Designing a nanobody against acetolactate synthase

The target is acetolactate synthase from Oxalobacteraceae, possibly a single domain of it: MLITVDTDRVIELRRLVARACGNRLSFLRMQPIEHASRMQVWLRVREPGVQRVIDAVTRALPAAQLGRVVPA

The starting binder is a 123-residue nanobody: DVQLVESGGGLVQPGGSLRLSCAASGRTSSIFFMGWFRQAPGKEREFIGAIIWSSGSTYYALSEYGRFTISRDNSKNTLYLQMNSLRPEDTAVYYCAALAYSPSGGNIYDEYWGQGTLVTVSS

Predicted structure:
């Protein structure tokens, strides 16, 4: 699962994911892009953790992009 | 664990300048990200800017437009915030924060905060 957020929201995103997933979260990695203005956040989450993350992020961070960002 | 200690806050007149420091200690090689936040009375905490520790790349919130500069001293594991042209609306508690790789988890980050340093801008 891939989430892209502005860098100023990355701590809030980490908190939302941790709260939504609990022990279902096995992997979280961040990659800065666009001169560190945005972060790509890669998650591995057991079900139903994926839907919990989608619901939490859509509510709290509506500008976040859900899914894979495919650069050229 | 990582410990963060802010210093440099105080009383300053409008138009003045102030430099804040955030000294990191402990597992400092695990730090991915360090940044500055502030919280004025009755307001939500506001992001100021950050540095990606491995590359030195900096990112600033757009609202300050060049009045504030983030830098670091690698030899001292210290993050700085230089604040110029200070205004009364800059009065807040300023916080240093870090994300560091967890020693017990795979690629999961831990979050660390300093205790904050008060900046008061008043004539």
């Amino acid at each position: 699962m891939l989430i892209t957020v502005d860098t100023d929201r990355v701590i809030e995103l980490r908190r939302l994911v941790a709260r939504a997933c609990g022990n279902r979260l096995s992997f979280l990695r961040m990659q800065p892009i666009e001169h560190a203005s945005r972060m790509q956040v890669w998650l591995r989450v057991r079900e139903p953790g994926v839907q919990r993350v989608i619901d939490a992020v859509t509510r709290a961070l509506p500008a976040a992009q859900l899914g894979r960002v495919v650069p050229a | 664990d990582v410990q963060l200690v802010e210093s440099g806050g105080g009383l300053v007149q409008p138009g003045g300048s102030l430099r804040l420091s955030c000294a990191a200690s402990g597992r400092t090689s695990s730090i991915f990200f360090m940044g500055w936040f502030r919280q004025a009375p009755g307001k939500e905490r506001e992001f100021i800017g950050a540095i990606i520790w491995s590359s030195g790349s900096t990112y600033y919130a757009l609202s300050e437009y060049g009045r504030f500069t983030i830098s670091r001293d690698n030899s001292k594991n210290t993050l700085y915030l230089q604040m110029n042209s200070l205004r009364p609306e800059d009065t807040a508690v300023y916080y240093c924060a870090a994300l560091a790789y967890s020693p017990s988890g795979g690629n999961i980050y831990d979050e660390y905060w300093g205790q904050g340093t008060l900046v008061t801008v008043s004539s």

The site combines a helical patch (target Val10, Ile11, Arg14 and Arg15), a strand (target Ser26 to Pro32) and nearby target residues Thr7, Asp8, Ala36, Ser37 and Met39. Numbering runs sequentially along each chain, with no antibody scheme, and residues not marked as the target's are the binder's.

All structures and outcomes here are computed, not measured. Each round alters the baseline, the best design so far, and its substitutions are kept only if they improve on it.

1. Problem: Does Ser57→Tyr + Tyr59→Asp reduce predicted binding? Solution: Yes, it reduces it. In the baseline's CDR2, Tyr59 rests against target Thr7, Ala36 and Ser37, while Ser57 grazes target Ala36. The variant has no reliable pose, so the cost of trading a packing ring for a small acid is only an inference.

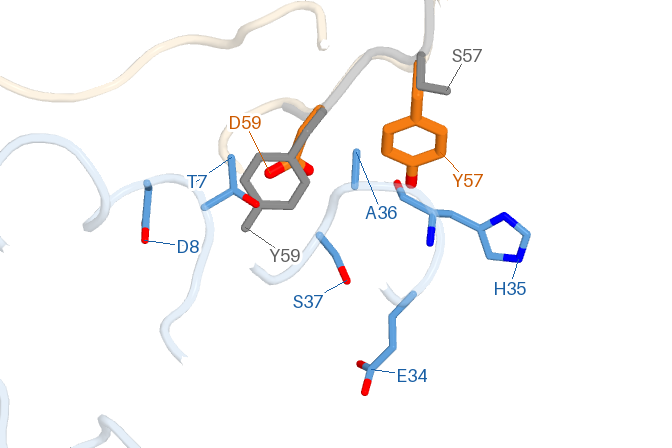
Ser57→Tyr + Tyr59→Asp near target Thr7, Ala36 and Ser37, with old side chains gray, new ones orange and target residues blue. Each close-up shows one of several predicted models, with close polar atoms joined by dashes; a bond that most other predictions lack is treated as absent in the text.

2. Problem: Is the Ile108→Val + Glu111→Lys variant predicted to hold the target more tightly? Solution: Seemingly not; its grip loosens. In CDR3, Ile108 lies against target Phe27, and Glu111 forms salt bridges with target Arg14 and Arg15. The variant cannot be placed confidently, but lysine would plausibly repel both arginines.

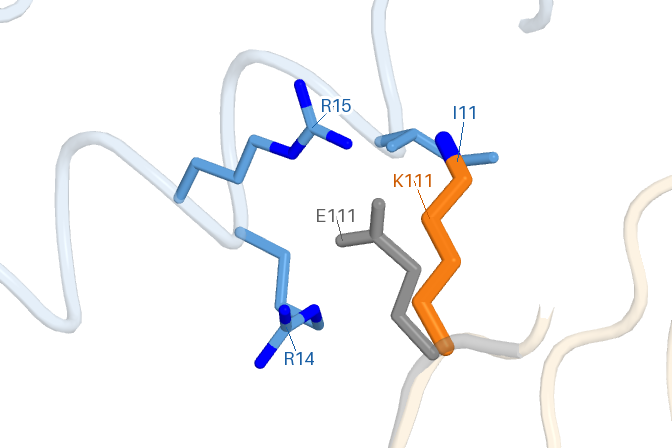
Glu111→Lys beside target Ile11, Arg14 and Arg15.

3. Problem: Does Phe33→Tyr + Ser54→Asn compromise modelled binding relative to the baseline? Solution: No, it is an improvement, and both substitutions are kept. The CDR1 ring at 33 gains a hydroxyl and shifts from target Val10 to Ile11. Position 54 in CDR2 has no stable contact before or after, though neither change can be credited alone.

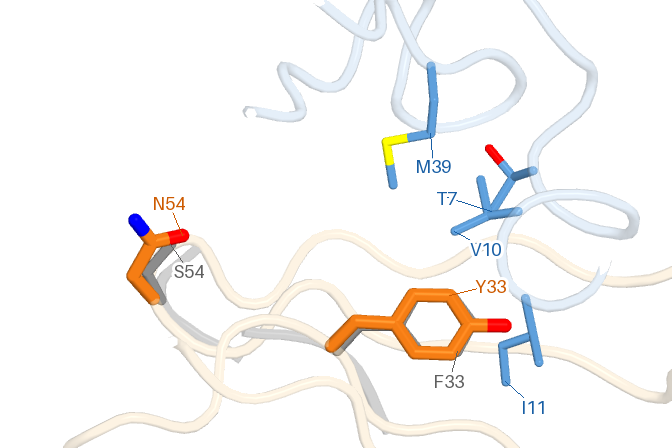
Phe33→Tyr + Ser54→Asn with target Val10, Ile11 and Met39.

4. Problem: Does Tyr101→Trp + Gly106→Thr strengthen or weaken the predicted complex? Solution: It does neither, so the baseline stands. Either ring at CDR3 position 101 leans on target Arg29. Gly106 only brushes the target strand, and threonine finds no lasting contact. Tyr33 picks up target Val10 without evident benefit.

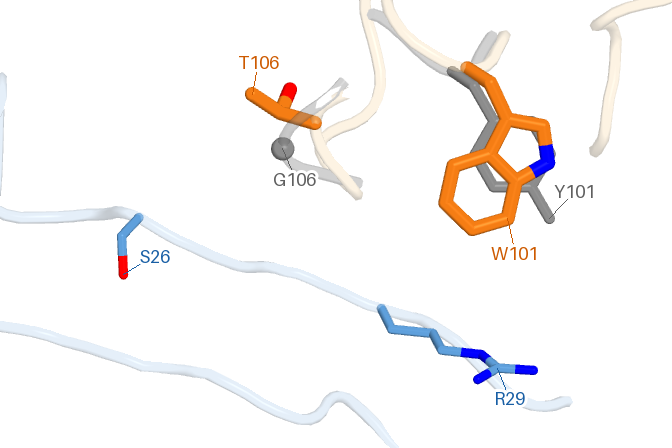
Tyr101→Trp + Gly106→Thr near target Ser26 and Arg29.

5. Problem: Would you expect Asn107→Phe + Glu111→Ala to loosen the binder's hold? Solution: Yes, the predicted hold loosens. In CDR3, Asn107 touches target Phe27 and Arg29 and makes a backbone hydrogen bond with target Leu28. No dependable pose emerges, but alanine cannot form Glu111's salt bridges, which probably contributes.

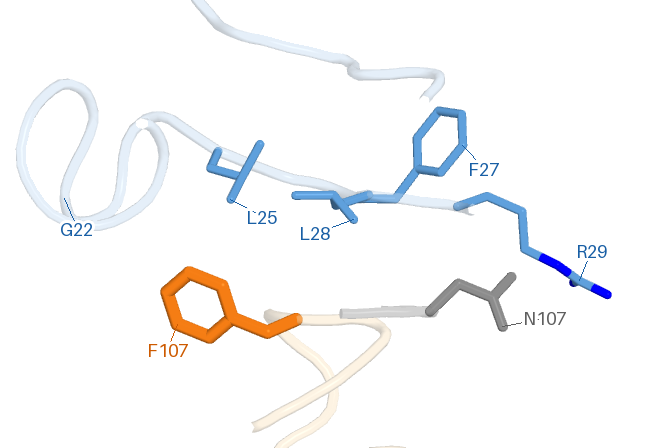
Asn107→Phe beside target Phe27, Leu28 and Arg29.

6. Problem: Does Tyr101→Asp + Tyr109→Arg reduce computed binding? Solution: Yes, greatly. Tyr101 contacts target Arg29, while Tyr109 in CDR3 covers target Leu28, Arg29 and Met30. The variant's placement is uncertain; both rings are gone, and a positive charge near target Arg14 and Arg29 is likely unwelcome.

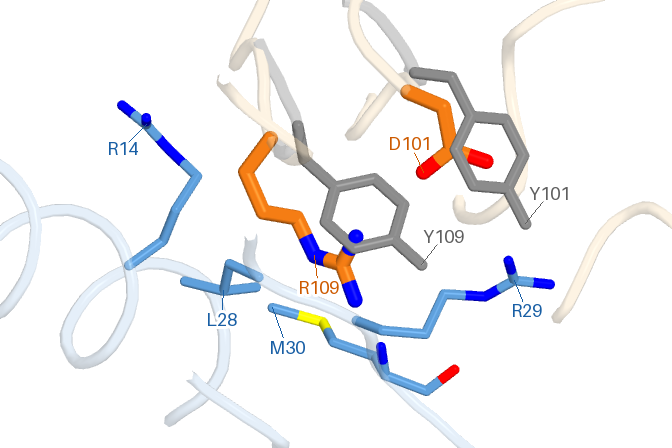
Tyr101→Asp + Tyr109→Arg with target Arg14, Leu28, Arg29 and Met30.

7. Problem: Is the Asn107→Asp + Tyr109→Leu variant predicted to hold on more tightly? Solution: Seemingly yes, and it becomes the baseline. Asp107 keeps the backbone bond to target Leu28 and adds a salt bridge with target Arg29. Leu109 gives up tyrosine's hydrogen bonds to target Arg14 and Met30, but still nestles against target Leu28 and Met30 and pairs with the former's backbone. Charge matching and a compact hydrophobic fit may both help.

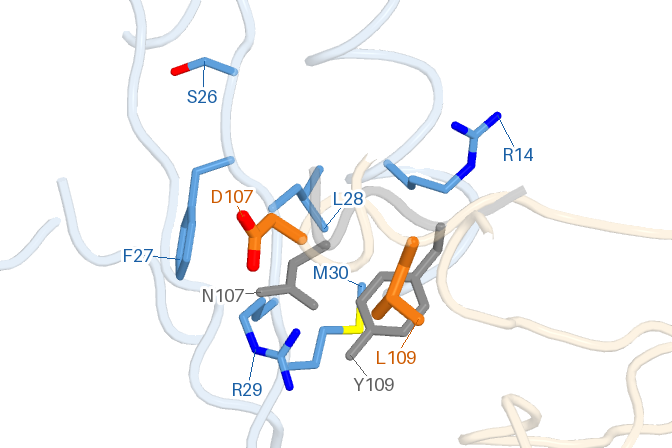
Asn107→Asp + Tyr109→Leu along target Phe27, Leu28, Arg29 and Met30.

8. Problem: Does Leu99→Trp + Glu111→Leu compromise predicted binding? Solution: Yes, severely. Leu99 in CDR3 sits against target Ile11 and Met30, where tryptophan may be too bulky, and leucine at 111 cannot pair with the target's arginines. With no trustworthy pose, both explanations remain inferences.

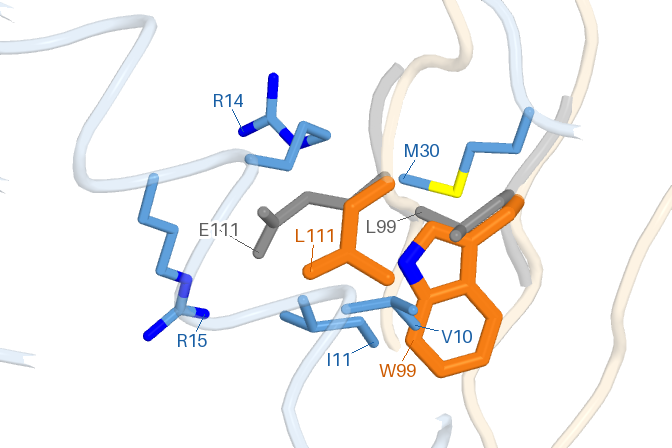
Leu99→Trp + Glu111→Leu with target Ile11, Arg14, Arg15 and Met30.

9. Problem: Does Tyr101→Phe + Leu109→Lys strengthen or weaken the modelled complex? Solution: It weakens it greatly, leaving no convincing pose. Position 101, beside target Arg29, loses only a hydroxyl. The likelier cause is a charge replacing the leucine that meets hydrophobic target Leu28 and Met30.

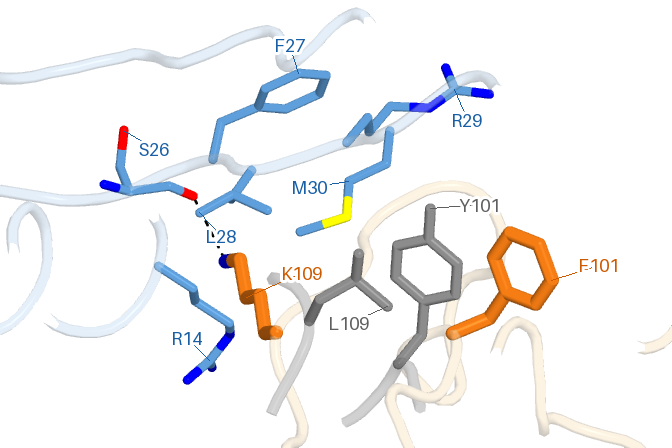
Tyr101→Phe + Leu109→Lys near target Leu28, Arg29 and Met30.

10. Problem: Would you expect Phe32→Tyr + Asp107→Thr to loosen the hold? Solution: Yes, the computed hold is far looser. In CDR1, Tyr32 gains a hydrogen bond to the backbone of target Met30 but loses phenylalanine's contact with target Pro32. Thr107 keeps its backbone bond but lacks the bridge to target Arg29, and Leu109's backbone parts from target Leu28. These losses apparently outweigh the gain.

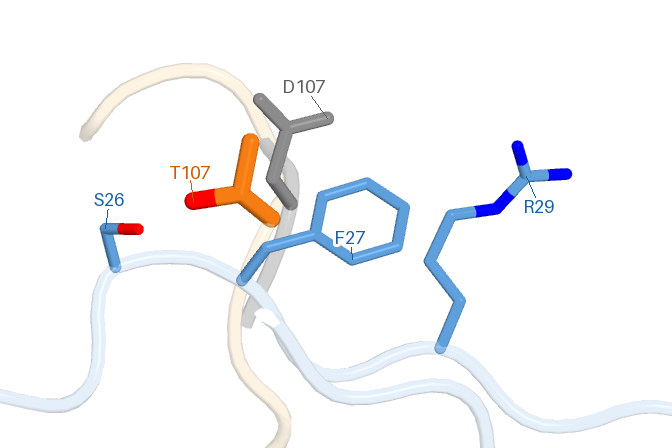
Asp107→Thr beside target Ser26, Phe27 and Arg29.

11. Problem: Does Tyr59→Thr + Asp107→Trp reduce predicted binding? Solution: Yes, it does. The shorter Thr59 reaches target Thr7 but no longer target Ala36 or Ser37. Trp107 still meets target Phe27 and Leu28, yet cannot form the salt bridge with target Arg29, which also loses its contacts with Tyr101 and Gly106. Either substitution could be responsible.

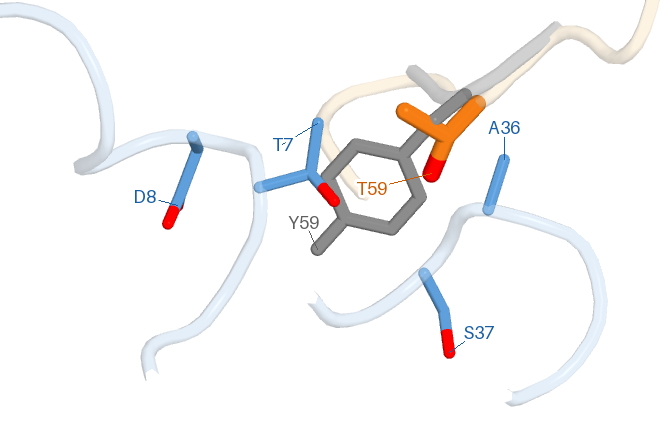
Tyr59→Thr near target Thr7, Ala36 and Ser37.

12. Problem: Does the Phe32→Tyr + Leu109→Pro variant hold on more tightly in the prediction? Solution: Seemingly not; its grip loosens sharply. Tyr32 again exchanges contact with target Pro32 for a hydrogen bond. Proline has no backbone NH to donate, which may explain the lost pairing with target Leu28, and it also misses target Met30.

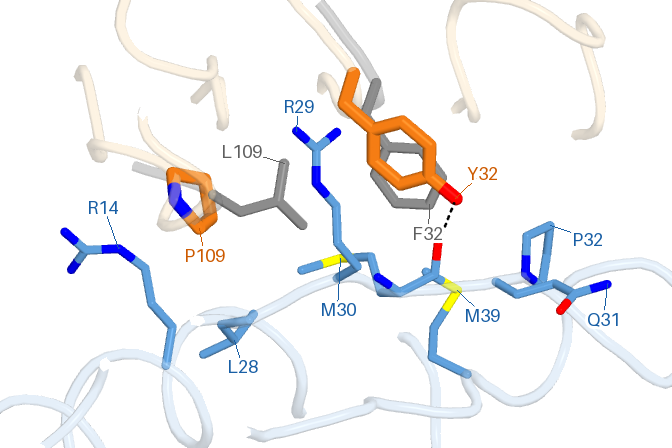
Phe32→Tyr + Leu109→Pro with target Leu28, Met30, Pro32 and Met39.

13. Problem: Does Tyr59→Ser + Leu109→Phe compromise modelled binding? Solution: Yes, it compromises it. Ser59 retains target Thr7 and hydrogen-bonds to the backbone of target Ala36, but lacks the ring's broader packing. Phe109 still touches target Leu28 and Met30 without leucine's backbone pairing, and Phe32, Tyr33 and Ile52 all lose some packing. Hydrophobicity at 109 may not suffice without the right shape.

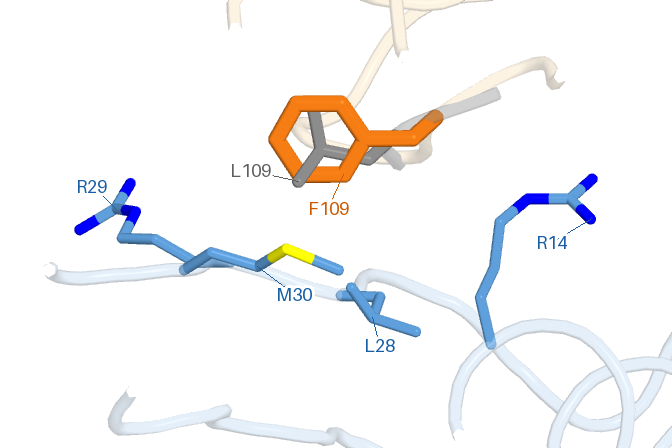
Leu109→Phe beside target Arg14, Leu28 and Met30.

14. Problem: Does Ile108→Val + Glu111→Leu strengthen or weaken the predicted complex? Solution: It weakens it substantially. Ile108 lies on target Ser26 and Phe27, where valine offers less surface. The variant has no credible pose, but losing the salt bridges to target Arg14 and Arg15 is again a likely cost.

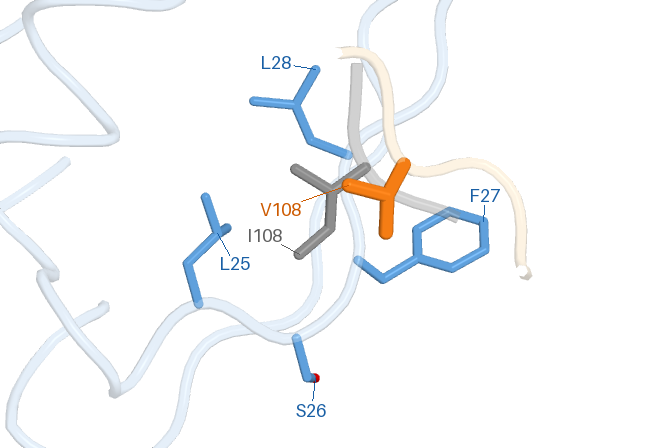
Ile108→Val near target Leu25, Ser26 and Phe27.

15. Problem: Would you expect Gly106→Arg + Leu109→Asp to loosen the hold? Solution: Yes, the modelled hold loosens greatly. Arg106 only skims the strand and loses glycine's backbone bond to target Arg29. Asp109 bonds through its backbone to target Arg14 but abandons target Leu28 and Met30, presumably poor partners for a charge. The loop appears to slip: Ile108 now pairs with target Leu28, and Asp107 loses its salt bridge.

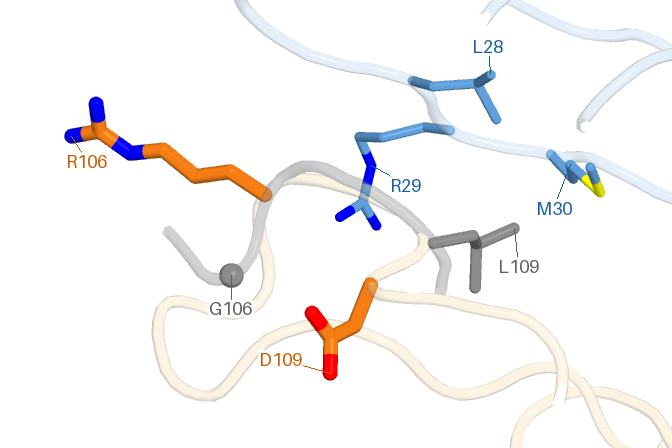
Gly106→Arg + Leu109→Asp with target Leu28, Arg29 and Met30.

16. Problem: Does Tyr33→Asn + Leu109→Asn reduce computed binding? Solution: Yes, by a wide margin. Small polar amides replace side chains that cover target Val10, Leu28 and Met30. Lost hydrophobic packing is a reasonable explanation, although the variant's pose is too uncertain to confirm it.

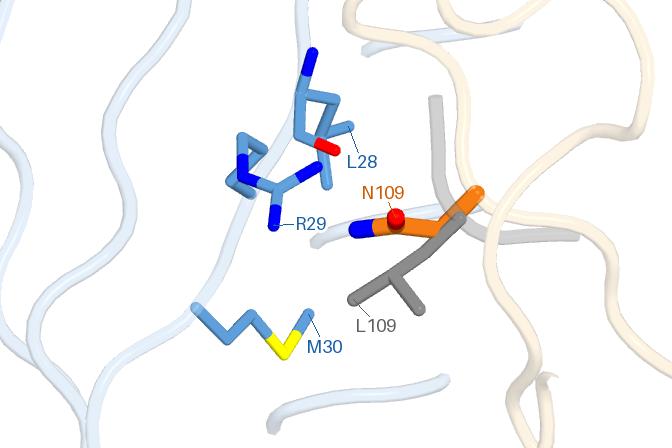
Leu109→Asn beside target Leu28, Arg29 and Met30.

17. Problem: Is the Ala97→Trp + Ile108→Met variant predicted to grip more tightly? Solution: Seemingly not; its grip is far looser, and the binder sits differently. Ala97, at the base of CDR3, scarcely reaches target Ile11, whereas Trp97 meets target Arg14. Position 108 moves from target Ser26 and Phe27 to target Arg29, Met30 and Gln31. The added bulk may force this rearrangement.

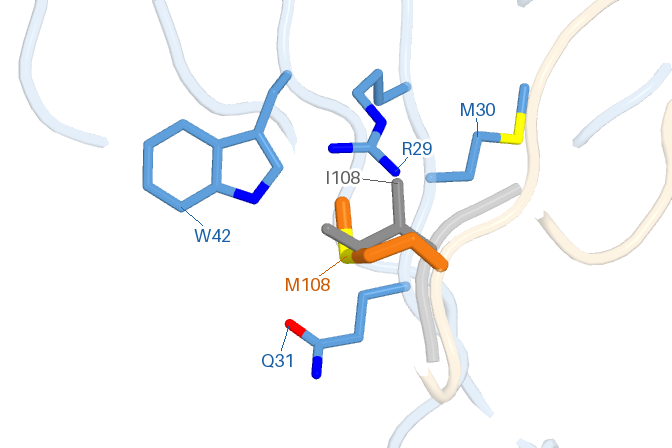
Ile108→Met with target Arg29, Met30 and Gln31.

18. Problem: Does Ser57→Pro + Gly105→Ser compromise predicted binding? Solution: No, it improves it, and both substitutions are kept. Ser57 only grazes target Ala36, and Gly105, Ser105 and Pro57 make no persistent contact, so direct contacts do not explain the gain. Framework Tyr60 replaces Tyr59 against target Thr7, Ala36 and Ser37, and Tyr33 adds target Ile11. The substitutions may reshape or stiffen CDR2 and CDR3.

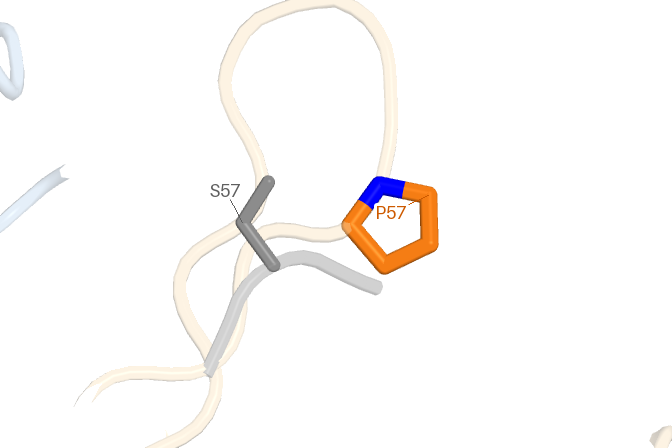
Ser57→Pro, with no target residue near enough to be drawn.

The best design, predicted to bind far better than the start, carries Phe33→Tyr + Ser54→Asn + Ser57→Pro + Gly105→Ser + Asn107→Asp + Tyr109→Leu: DVQLVESGGGLVQPGGSLRLSCAASGRTSSIFYMGWFRQAPGKEREFIGAIIWNSGPTYYALSEYGRFTISRDNSKNTLYLQMNSLRPEDTAVYYCAALAYSPSSGDILDEYWGQGTLVTVSS

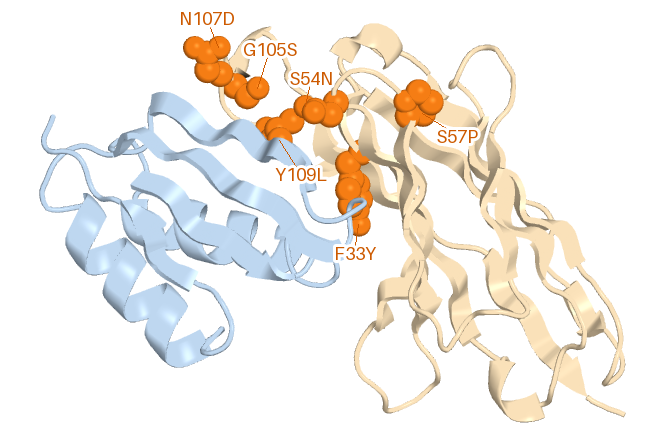
The whole final complex, with the target pale blue, the binder pale orange and side chains that differ from the start as orange spheres.

This interface is modelled with moderate confidence, and because substitutions come in pairs, single-position preferences are inferred. The predictions favor a CDR3 that pairs its backbone with target Leu28 and offers acids to the arginines: Asp107 for target Arg29, and Glu111 for target Arg14 and Arg15, with Asp110 also reaching target Arg14. Among these acids they favor hydrophobic side chains, with Ile108 on target Phe27, Leu109 on target Leu28 and Met30, and Leu99 on target Ile11 and Met30.

Around that core, they favor aromatic packing: Phe32 by target Pro32, Tyr33 on the helix, and a tyrosine at 59 or 60 over target Thr7, Ala36 and Ser37. They disfavor removing the acid at 107 or 111, putting a charged residue, a small polar one or proline at 109, and, more tentatively, shrinking Tyr59, adding a hydroxyl at 32 or placing tryptophan at 97 or 99.